# Nanobody edits at a helical face of a bacterial disulfide isomerase

The target is a disulfide isomerase/thiol-disulfide oxidase from Gammaproteobacteria, possibly a single domain of the full protein. The site is a largely helical surface that combines aromatic side chains with polar ones, and the binder is a 126-residue nanobody (VHH).

Target sequence: MWQKMEKASWILDGKKDAPVVLYVFADPFCPYCKQFWQQARPWVESGKVQLRTLLVGVIKPESPATAAAILAAKDPAKTWHDYEASAGKMKLEVPAFIPRRR

Starting nanobody: QVQLVESGGGLVQAGGSLRLSCAVSGRTSSTTNVGWFRQAPGKEREFVATIFWSFGIPLYADSVKGRFTISRDTAKNMVFLQMNSLKIEDTALYYCAVILEGSKSSSDIEKYYAYWGQGTQVTVSS

This is the structural model for those sequences.
């Protein structure tokens, strides 16, 4: 499991050298994911925890396209951070195609 | 206003167990982390464990991993610290503390914890 998650496409939130690594599955429309993201800020900002976020698209019909838009951004980590900091109210440019196949 | 009351401290022989409780009254959605810190005489207060309220995810200090378990009861607004395989070095005053949303950034995680209980004494004898 751990090795498969390390190879998956995840977004870094925090410092690469933070000693505690948490893998988090997150849907852009998941309210509990946003609550956890907010709760983790002190630990991420203090440099103790890094979050490795695996975006999924399961909660709403818009979830896959929204996740794809975040992953396709010039800086996916910054885009995800800004999206969660806005409580999901930030508007995203949806790409002309969905880069993920299968 | 958030108020924290610890209980469950006491005297225990090395190798024994205790369970600490923290009643968190006045908890709001801004209460994000509930944790335990401890301070031995003549030493600085140190982090023991915290639990993220959403999903109940725990984090532990290296010195207590595998021996201590933090948990929460969302219906009762309580946090527990189960302490097994206690060592003389675990003797300390144990504080329950909470992080509220909106704390200023710091490299010191302890500074994010805004409200603190009065503490409960744990004494481990040989």
């Amino acid at each position: 499991m751990w090795q498969k998650m390390e190879k998956a496409s995840w977004i870094l939130d925090g410092k690469k050298d933070a000693p505690v690594v948490l893998y988090v599955f997150a849907d852009p429309f998941c309210p509990y994911c946003k609550q956890f993201w907010q709760q983790a800020r002190p630990w991420v900002e203090s440099g103790k925890v890094q979050l490795r976020t695996l975006l999924v698209g399961v909660i709403k019909p818009e979830s896959p396209a929204t996740a794809a838009a975040i992953l396709a951004a010039k800086d996916p980590a910054k885009t995800w951070h800004d999206y969660e900091a806005s409580a999901g109210k930030m508007k995203l440019e949806v790409p002309a195609f969905i880069p993920r196949r299968r | 206003q958030v108020q924290l009351v610890e209980s469950g401290g006491g005297l225990v022989q090395a190798g024994g167990s205790l369970r600490l409780s923290c009643a968190v009254s006045g908890r709001t959605s801004s209460t994000t982390n509930v944790g335990w810190f401890r301070q031995a005489p003549g030493k600085e207060r140190e982090f023991v464990a915290t639990i993220f309220w959403s999903f109940g995810i725990p984090l532990y200090a290296d010195s207590v991993k595998g021996r201590f378990t933090i948990s929460r009861d969302t219906a009762k607004n309580m946090v527990f610290l189960q302490m097994n395989s206690l060592k003389i070095e675990d003797t300390a005053l144990y504080y329950c503390a909470v992080i509220l949303e909106g704390s200023k950034s710091s490299s010191d995680i302890e500074k994010y914890y805004a409200y603190w209980g009065q503490g409960t004494q744990v004494t481990v004898s040989s």

All structures and outcomes here come from computation, and none has been tested by experiment. Numbering is sequential along each chain and follows no antibody scheme. Each step edits the nanobody and compares the variant with the baseline, the best design up to that point.

## The three loops against the helical face

Step 1 is T32S, in CDR1, and it is predicted to make binding about the same. The threonine rests against target Q39, whereas serine, a methyl group smaller, only grazes it. That contact seems to contribute little, and the starting design remains the baseline.

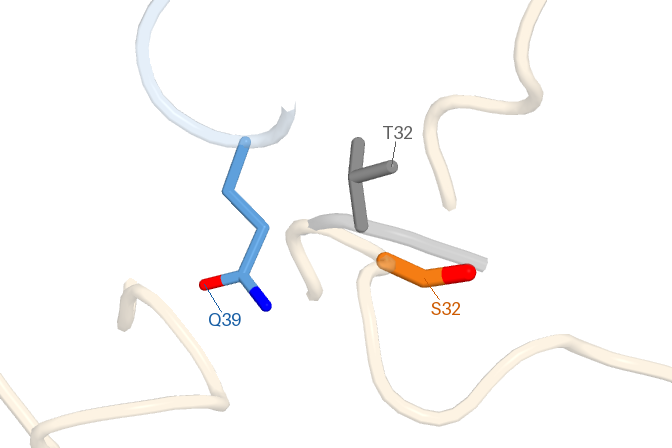
T32S beside target Q39, with the old side chain in gray, the new one in orange and the target in blue. The close-ups each come from a single predicted structure, whose polar contacts are dashed; the discussion ignores those that don't recur across predictions.

Step 2, Y113P in CDR3, greatly weakens predicted affinity. The tyrosine only brushes target W43, yet with proline the nanobody cannot be placed reliably on the target. So light a contact hardly explains the loss. Proline removes the ring and restricts the backbone, so it may disturb the shape of the loop.

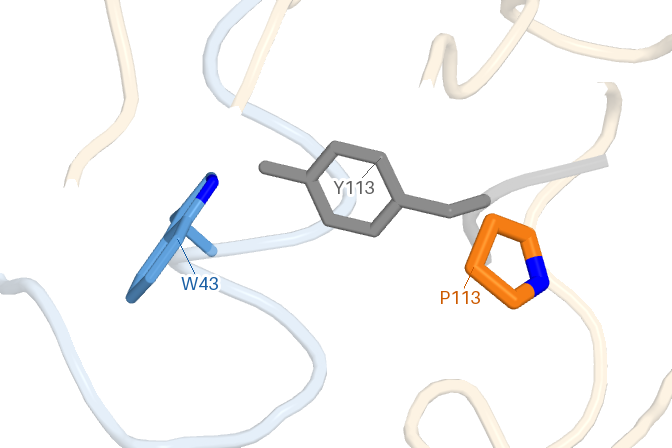
Y113P near target W43, with the variant laid onto the baseline pose.

In step 3, F52N in CDR2, modelled engagement with the target fades sharply. The phenylalanine nestles among target F36, Q39, A40 and W43, and the asparagine variant has no dependable pose. A small polar amide is probably a poor substitute for a ring in these mostly nonpolar surroundings.

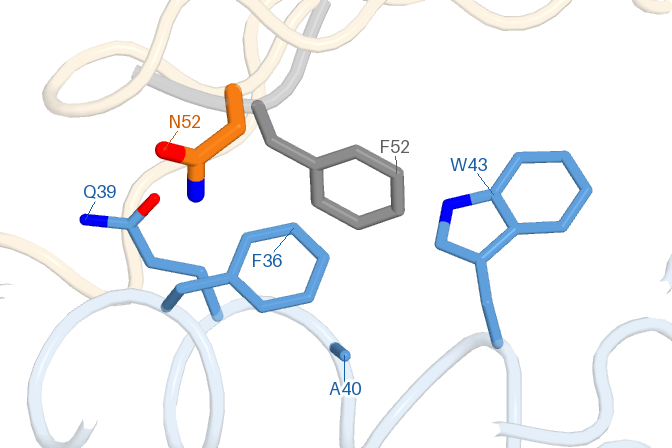
F52N among target F36, Q39, A40 and W43, overlaid on the baseline pose.

Step 4 introduces S105A in CDR3, and this variant is predicted to bind tighter than the baseline. The serine skims target E45, while the alanine has no consistent partner. Elsewhere, the hydrogen bond to target W43 passes from binder N33 to binder Y113. The benefit may therefore be indirect, through how the loop settles. S105A is carried forward into the new baseline.

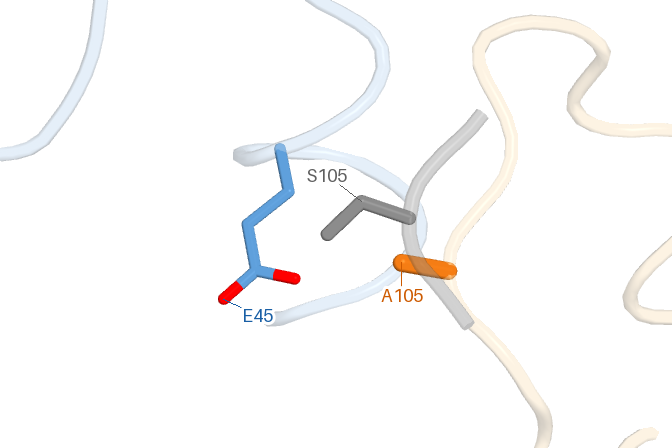
S105A near target E45.

## CDR3 beside target P42 and W43

For step 5, I109K, the computed affinity declines steeply. The isoleucine lies against target P42 and W43, and lysine leaves the complex without a credible arrangement. A charged, flexible side chain probably cannot reproduce the close fit of a compact hydrocarbon against these rings.

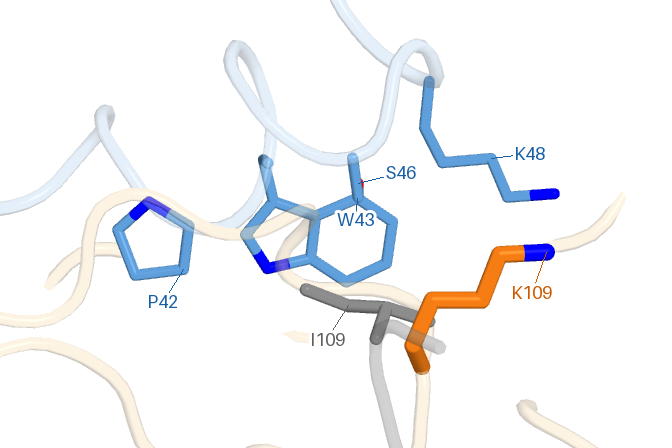
I109K with target P42, W43, S46 and K48, overlaid on the baseline pose.

Step 6, Y113K, is predicted to make binding far weaker. In this baseline the tyrosine both leans on target W43 and hydrogen-bonds to it, and the lysine variant finds no reliable position. Lysine is far kinder to the backbone than proline, which suggests that the tyrosine side chain itself matters.

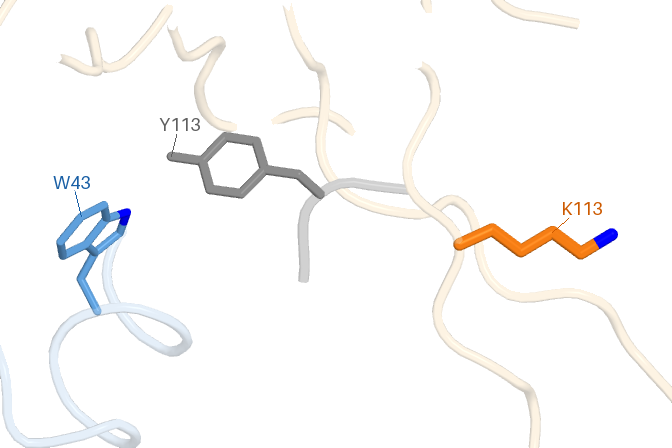
Y113K near target W43, overlaid on the baseline pose.

Step 7, I109F, severely weakens the expected affinity. Isoleucine's contacts with target P42 and W43 give way to an uncertain placement of the whole nanobody. Phenylalanine is also nonpolar, so hydrophobicity alone appears insufficient, and the smaller, branched shape of isoleucine probably counts too.

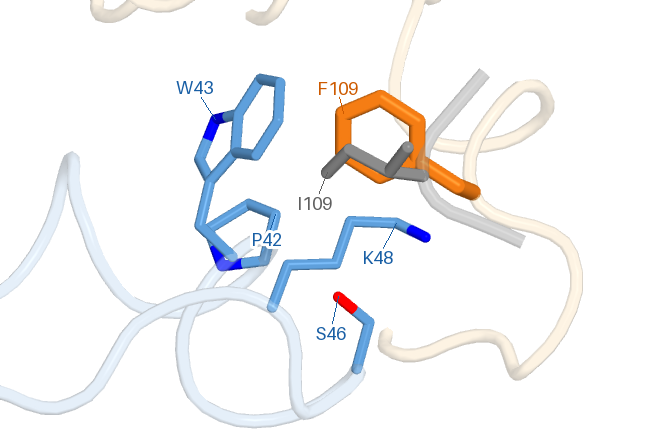
I109F with target P42, W43, S46 and K48.

With Y112P in step 8, predicted engagement fades. Proline touches target P42 just as tyrosine does, and binder F55 and A105 gain contacts with target Q35 and E45, respectively. However, binder N33 loses its hydrogen bond to the backbone of target Q39, and the backbones of binder W53 and S54 lose theirs to the same residue. The edit seems to disturb the fit well beyond CDR3, and it is not kept.

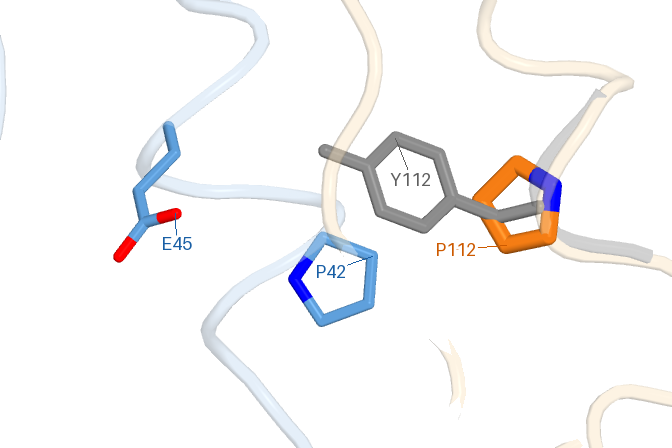
Y112P beside target P42 and E45.

## Contacts around target Q39 and W43

Step 9 places N33P in CDR1, and the variant is predicted to bind more weakly than the baseline. Asparagine hydrogen-bonds to the backbone of target Q39, while proline, which has no donor, merely rests against that residue. Binder T32 also loses touch with Q39. Binder S54 now meets target F36 and binder Y112 hydrogen-bonds to target E45, but these gains apparently do not compensate.

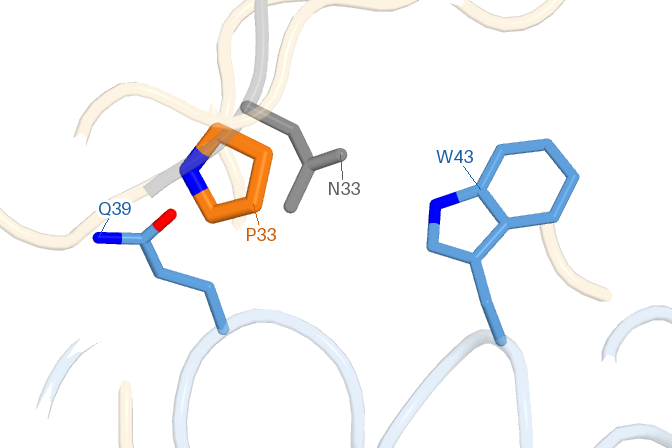
N33P near target Q39 and W43.

For Y113V, step 10, the modelled affinity drops a long way. No trustworthy pose remains once the tyrosine's packing and hydrogen bond with target W43 are taken away. Valine is nonpolar but short, and probably cannot fill the space of the ring.

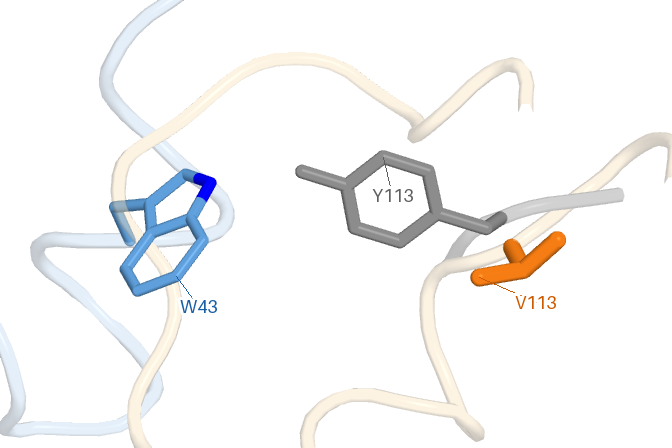
Y113V near target W43, overlaid on the baseline pose.

Step 11, F52D, makes predicted binding much weaker. Aspartate replaces the ring held among target F36, Q39, A40 and W43, and the nanobody can no longer be positioned with confidence. As with asparagine, nonpolar surface is lost, and burying a charge here would probably add to the cost.

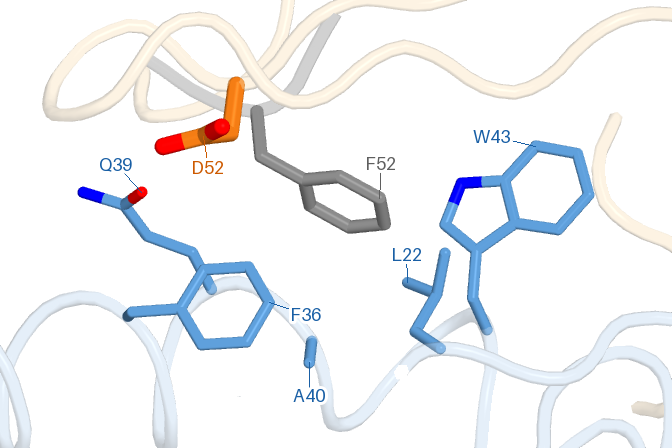
F52D with target L22, F36, Q39, A40 and W43, overlaid on the baseline pose.

Step 12, Y113F, strongly reduces the computed affinity. Phenylalanine still lies against target W43 but lacks tyrosine's hydrogen bond to it. The nanobody shifts, and the backbones of binder W53 and S54 lose their hydrogen bonds to target Q39. Since only a hydroxyl is removed, both ring and hydroxyl appear to help seat the binder, consistent with the proline, lysine and valine results.

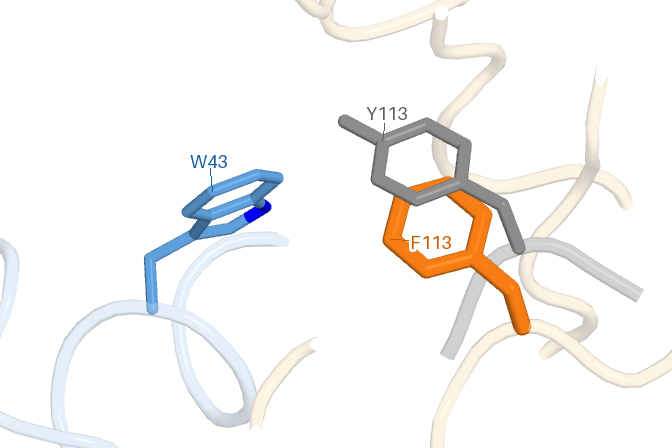
Y113F beside target W43.

In step 13, I109R, expected engagement falls away sharply. The isoleucine's fit against target P42 and W43 is gone, and no convincing pose replaces it. Arginine, lysine and phenylalanine all reach farther than isoleucine, so limited room could explain every result at this position. Nearby target K48 may further disfavor the positive charges.

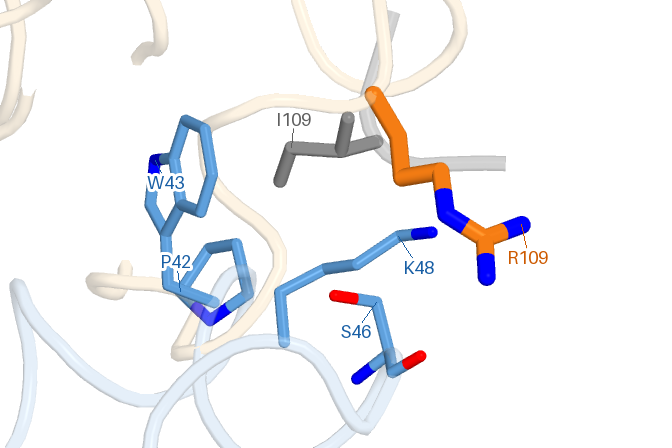
I109R with target P42, W43, S46 and K48, overlaid on the baseline pose.

## CDR2 and the base of CDR3

Step 14 is F52Y, and the variant is predicted to bind far more weakly than the baseline. Tyrosine retains the ring that meets target F36, Q39, A40 and W43, yet the complex has no well-supported pose. The pocket may offer neither room nor a partner for the added hydroxyl.

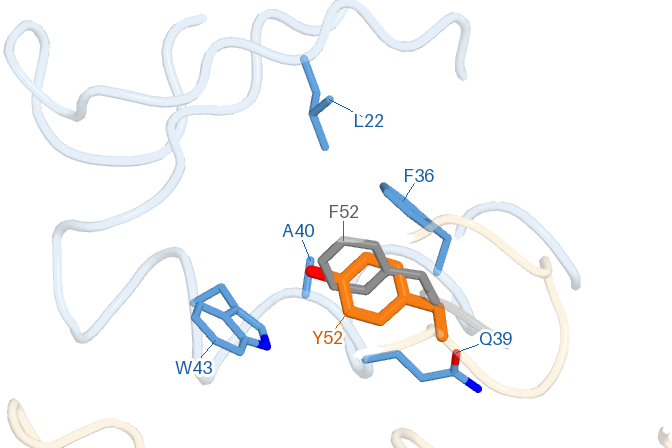
F52Y with target L22, F36, Q39, A40 and W43.

For step 15, F52I, the predicted affinity declines heavily. Isoleucine preserves the nonpolar character of the position, but the placement against target F36, Q39, A40 and W43 again becomes unreliable. The pocket seems to need the size and flatness of phenylalanine as well as its hydrophobicity.

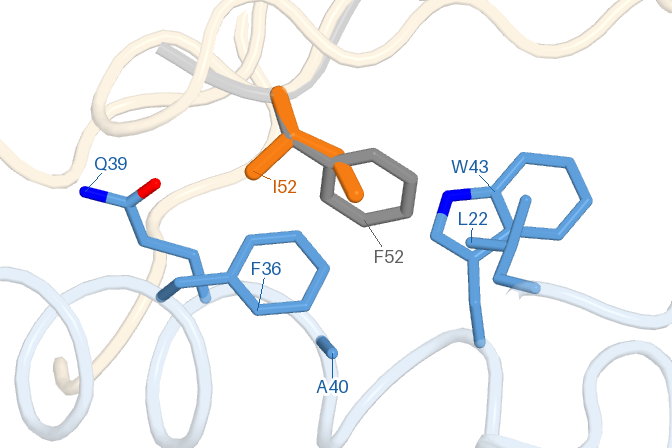
F52I with target L22, F36, Q39, A40 and W43, overlaid on the baseline pose.

Step 16, T50L in CDR2, makes modelled binding weaker. Both side chains touch target W43, but with leucine present, binder L59 loses its own contact with that tryptophan. The hydrogen bonds from binder N33 and the W53 backbone to target Q39 also disappear. The bulkier residue may hold its neighbors away from the helix, and threonine stays.

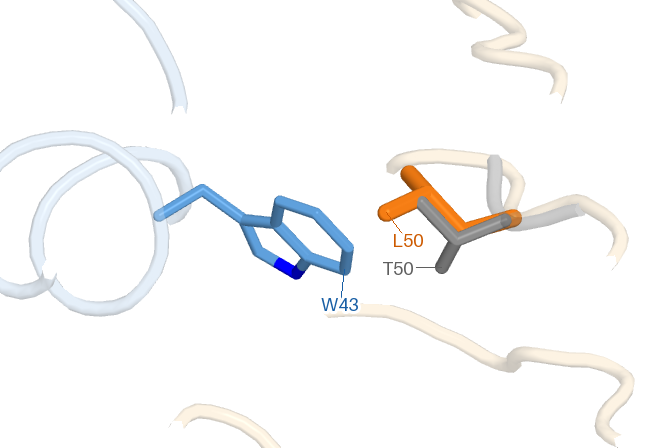
T50L beside target W43.

Step 17, F55M in CDR2, improves the predicted affinity. Phenylalanine contacts target Y32, C33 and F36, and methionine keeps Y32 and F36 while giving up C33. Next door, binder S54 gains a hydrogen bond to the backbone of target F36. A flexible nonpolar chain may let the loop settle more comfortably than a rigid ring does. F55M joins S105A in the baseline.

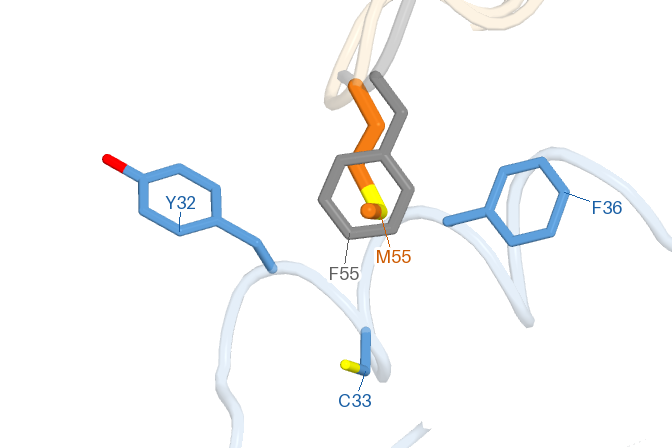
F55M beside target Y32, C33 and F36.

With F52Q in step 18, computed engagement fades drastically. Glutamine reaches farther than asparagine, but it too yields no credible pose in place of the ring among target F36, Q39, A40 and W43. Taken together, the substitutions here suggest a pocket closely matched to a flat, wholly nonpolar side chain.

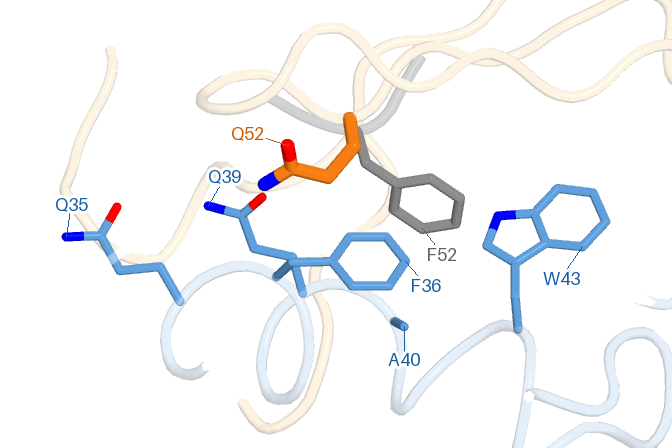
F52Q with target Q35, F36, Q39, A40 and W43, overlaid on the baseline pose.

Step 19 makes I99A at the base of CDR3, and the variant is predicted to bind tighter than the baseline. Isoleucine touches target P42, whereas alanine has no lasting contact. Binder I109 also leaves P42, and binder Y113 loses its hydrogen bond to target W43, so that particular bond is not indispensable. In exchange, binder S54 hydrogen-bonds to the backbone of target Y32, binder M55 reaches target C33, and binder I57 meets target V24. Removing bulk may allow CDR2 to sit deeper. I99A is kept.

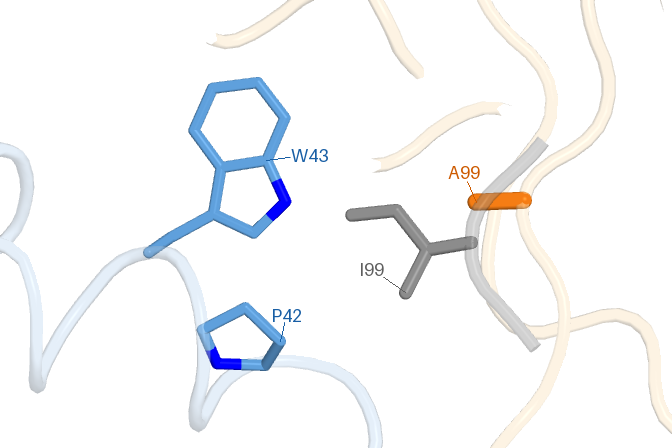
I99A near target P42 and W43.

## The resulting interface

The best design combines S105A, F55M and I99A. It is predicted to bind far better than the starting nanobody, and its interface is modelled with confidence.

Final nanobody: QVQLVESGGGLVQAGGSLRLSCAVSGRTSSTTNVGWFRQAPGKEREFVATIFWSMGIPLYADSVKGRFTISRDTAKNMVFLQMNSLKIEDTALYYCAVALEGSKASSDIEKYYAYWGQGTQVTVSS

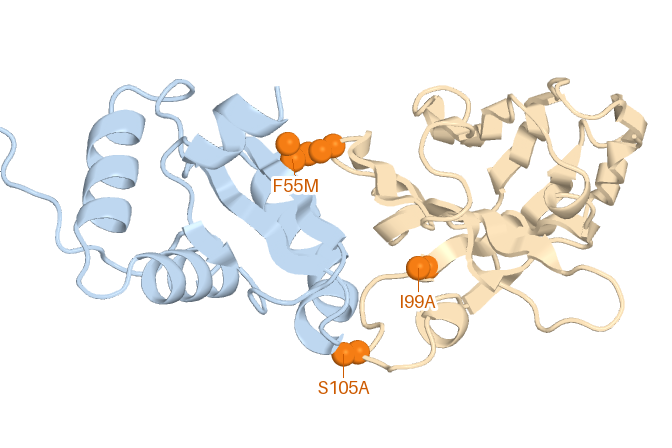
The final complex, with the target in pale blue, the binder in pale orange and the side chains that differ from the start as orange spheres.

The predictions favor a binder that surrounds target W43 and fills the pocket it forms with F36, Q39 and A40. Phenylalanine is preferred at binder position 52 in that pocket, with isoleucine at 109 and tyrosine at 113 against W43. Binder F47, L59 and the small T50 complete this packing.

Polar contacts appear to fix the alignment. Binder W53 and S54 hydrogen-bond to target Q39, and S54 also bonds to the backbone of target Y32 and F36. At the other end, binder Y112 bonds to target S46 and the P42 backbone, while the backbones of binder S106 and S107 engage target K48.

The predicted gains come from trimming or loosening side chains: flexible methionine at binder position 55, against target Y32, C33 and F36, and alanine at 99 and 105, the latter now beside target P42, E45 and S46. The predictions disfavor polar, charged or differently shaped residues at 52, longer ones at 109, extra bulk at 50, loss of the ring or hydroxyl at 113, and proline at 33, 112 or 113.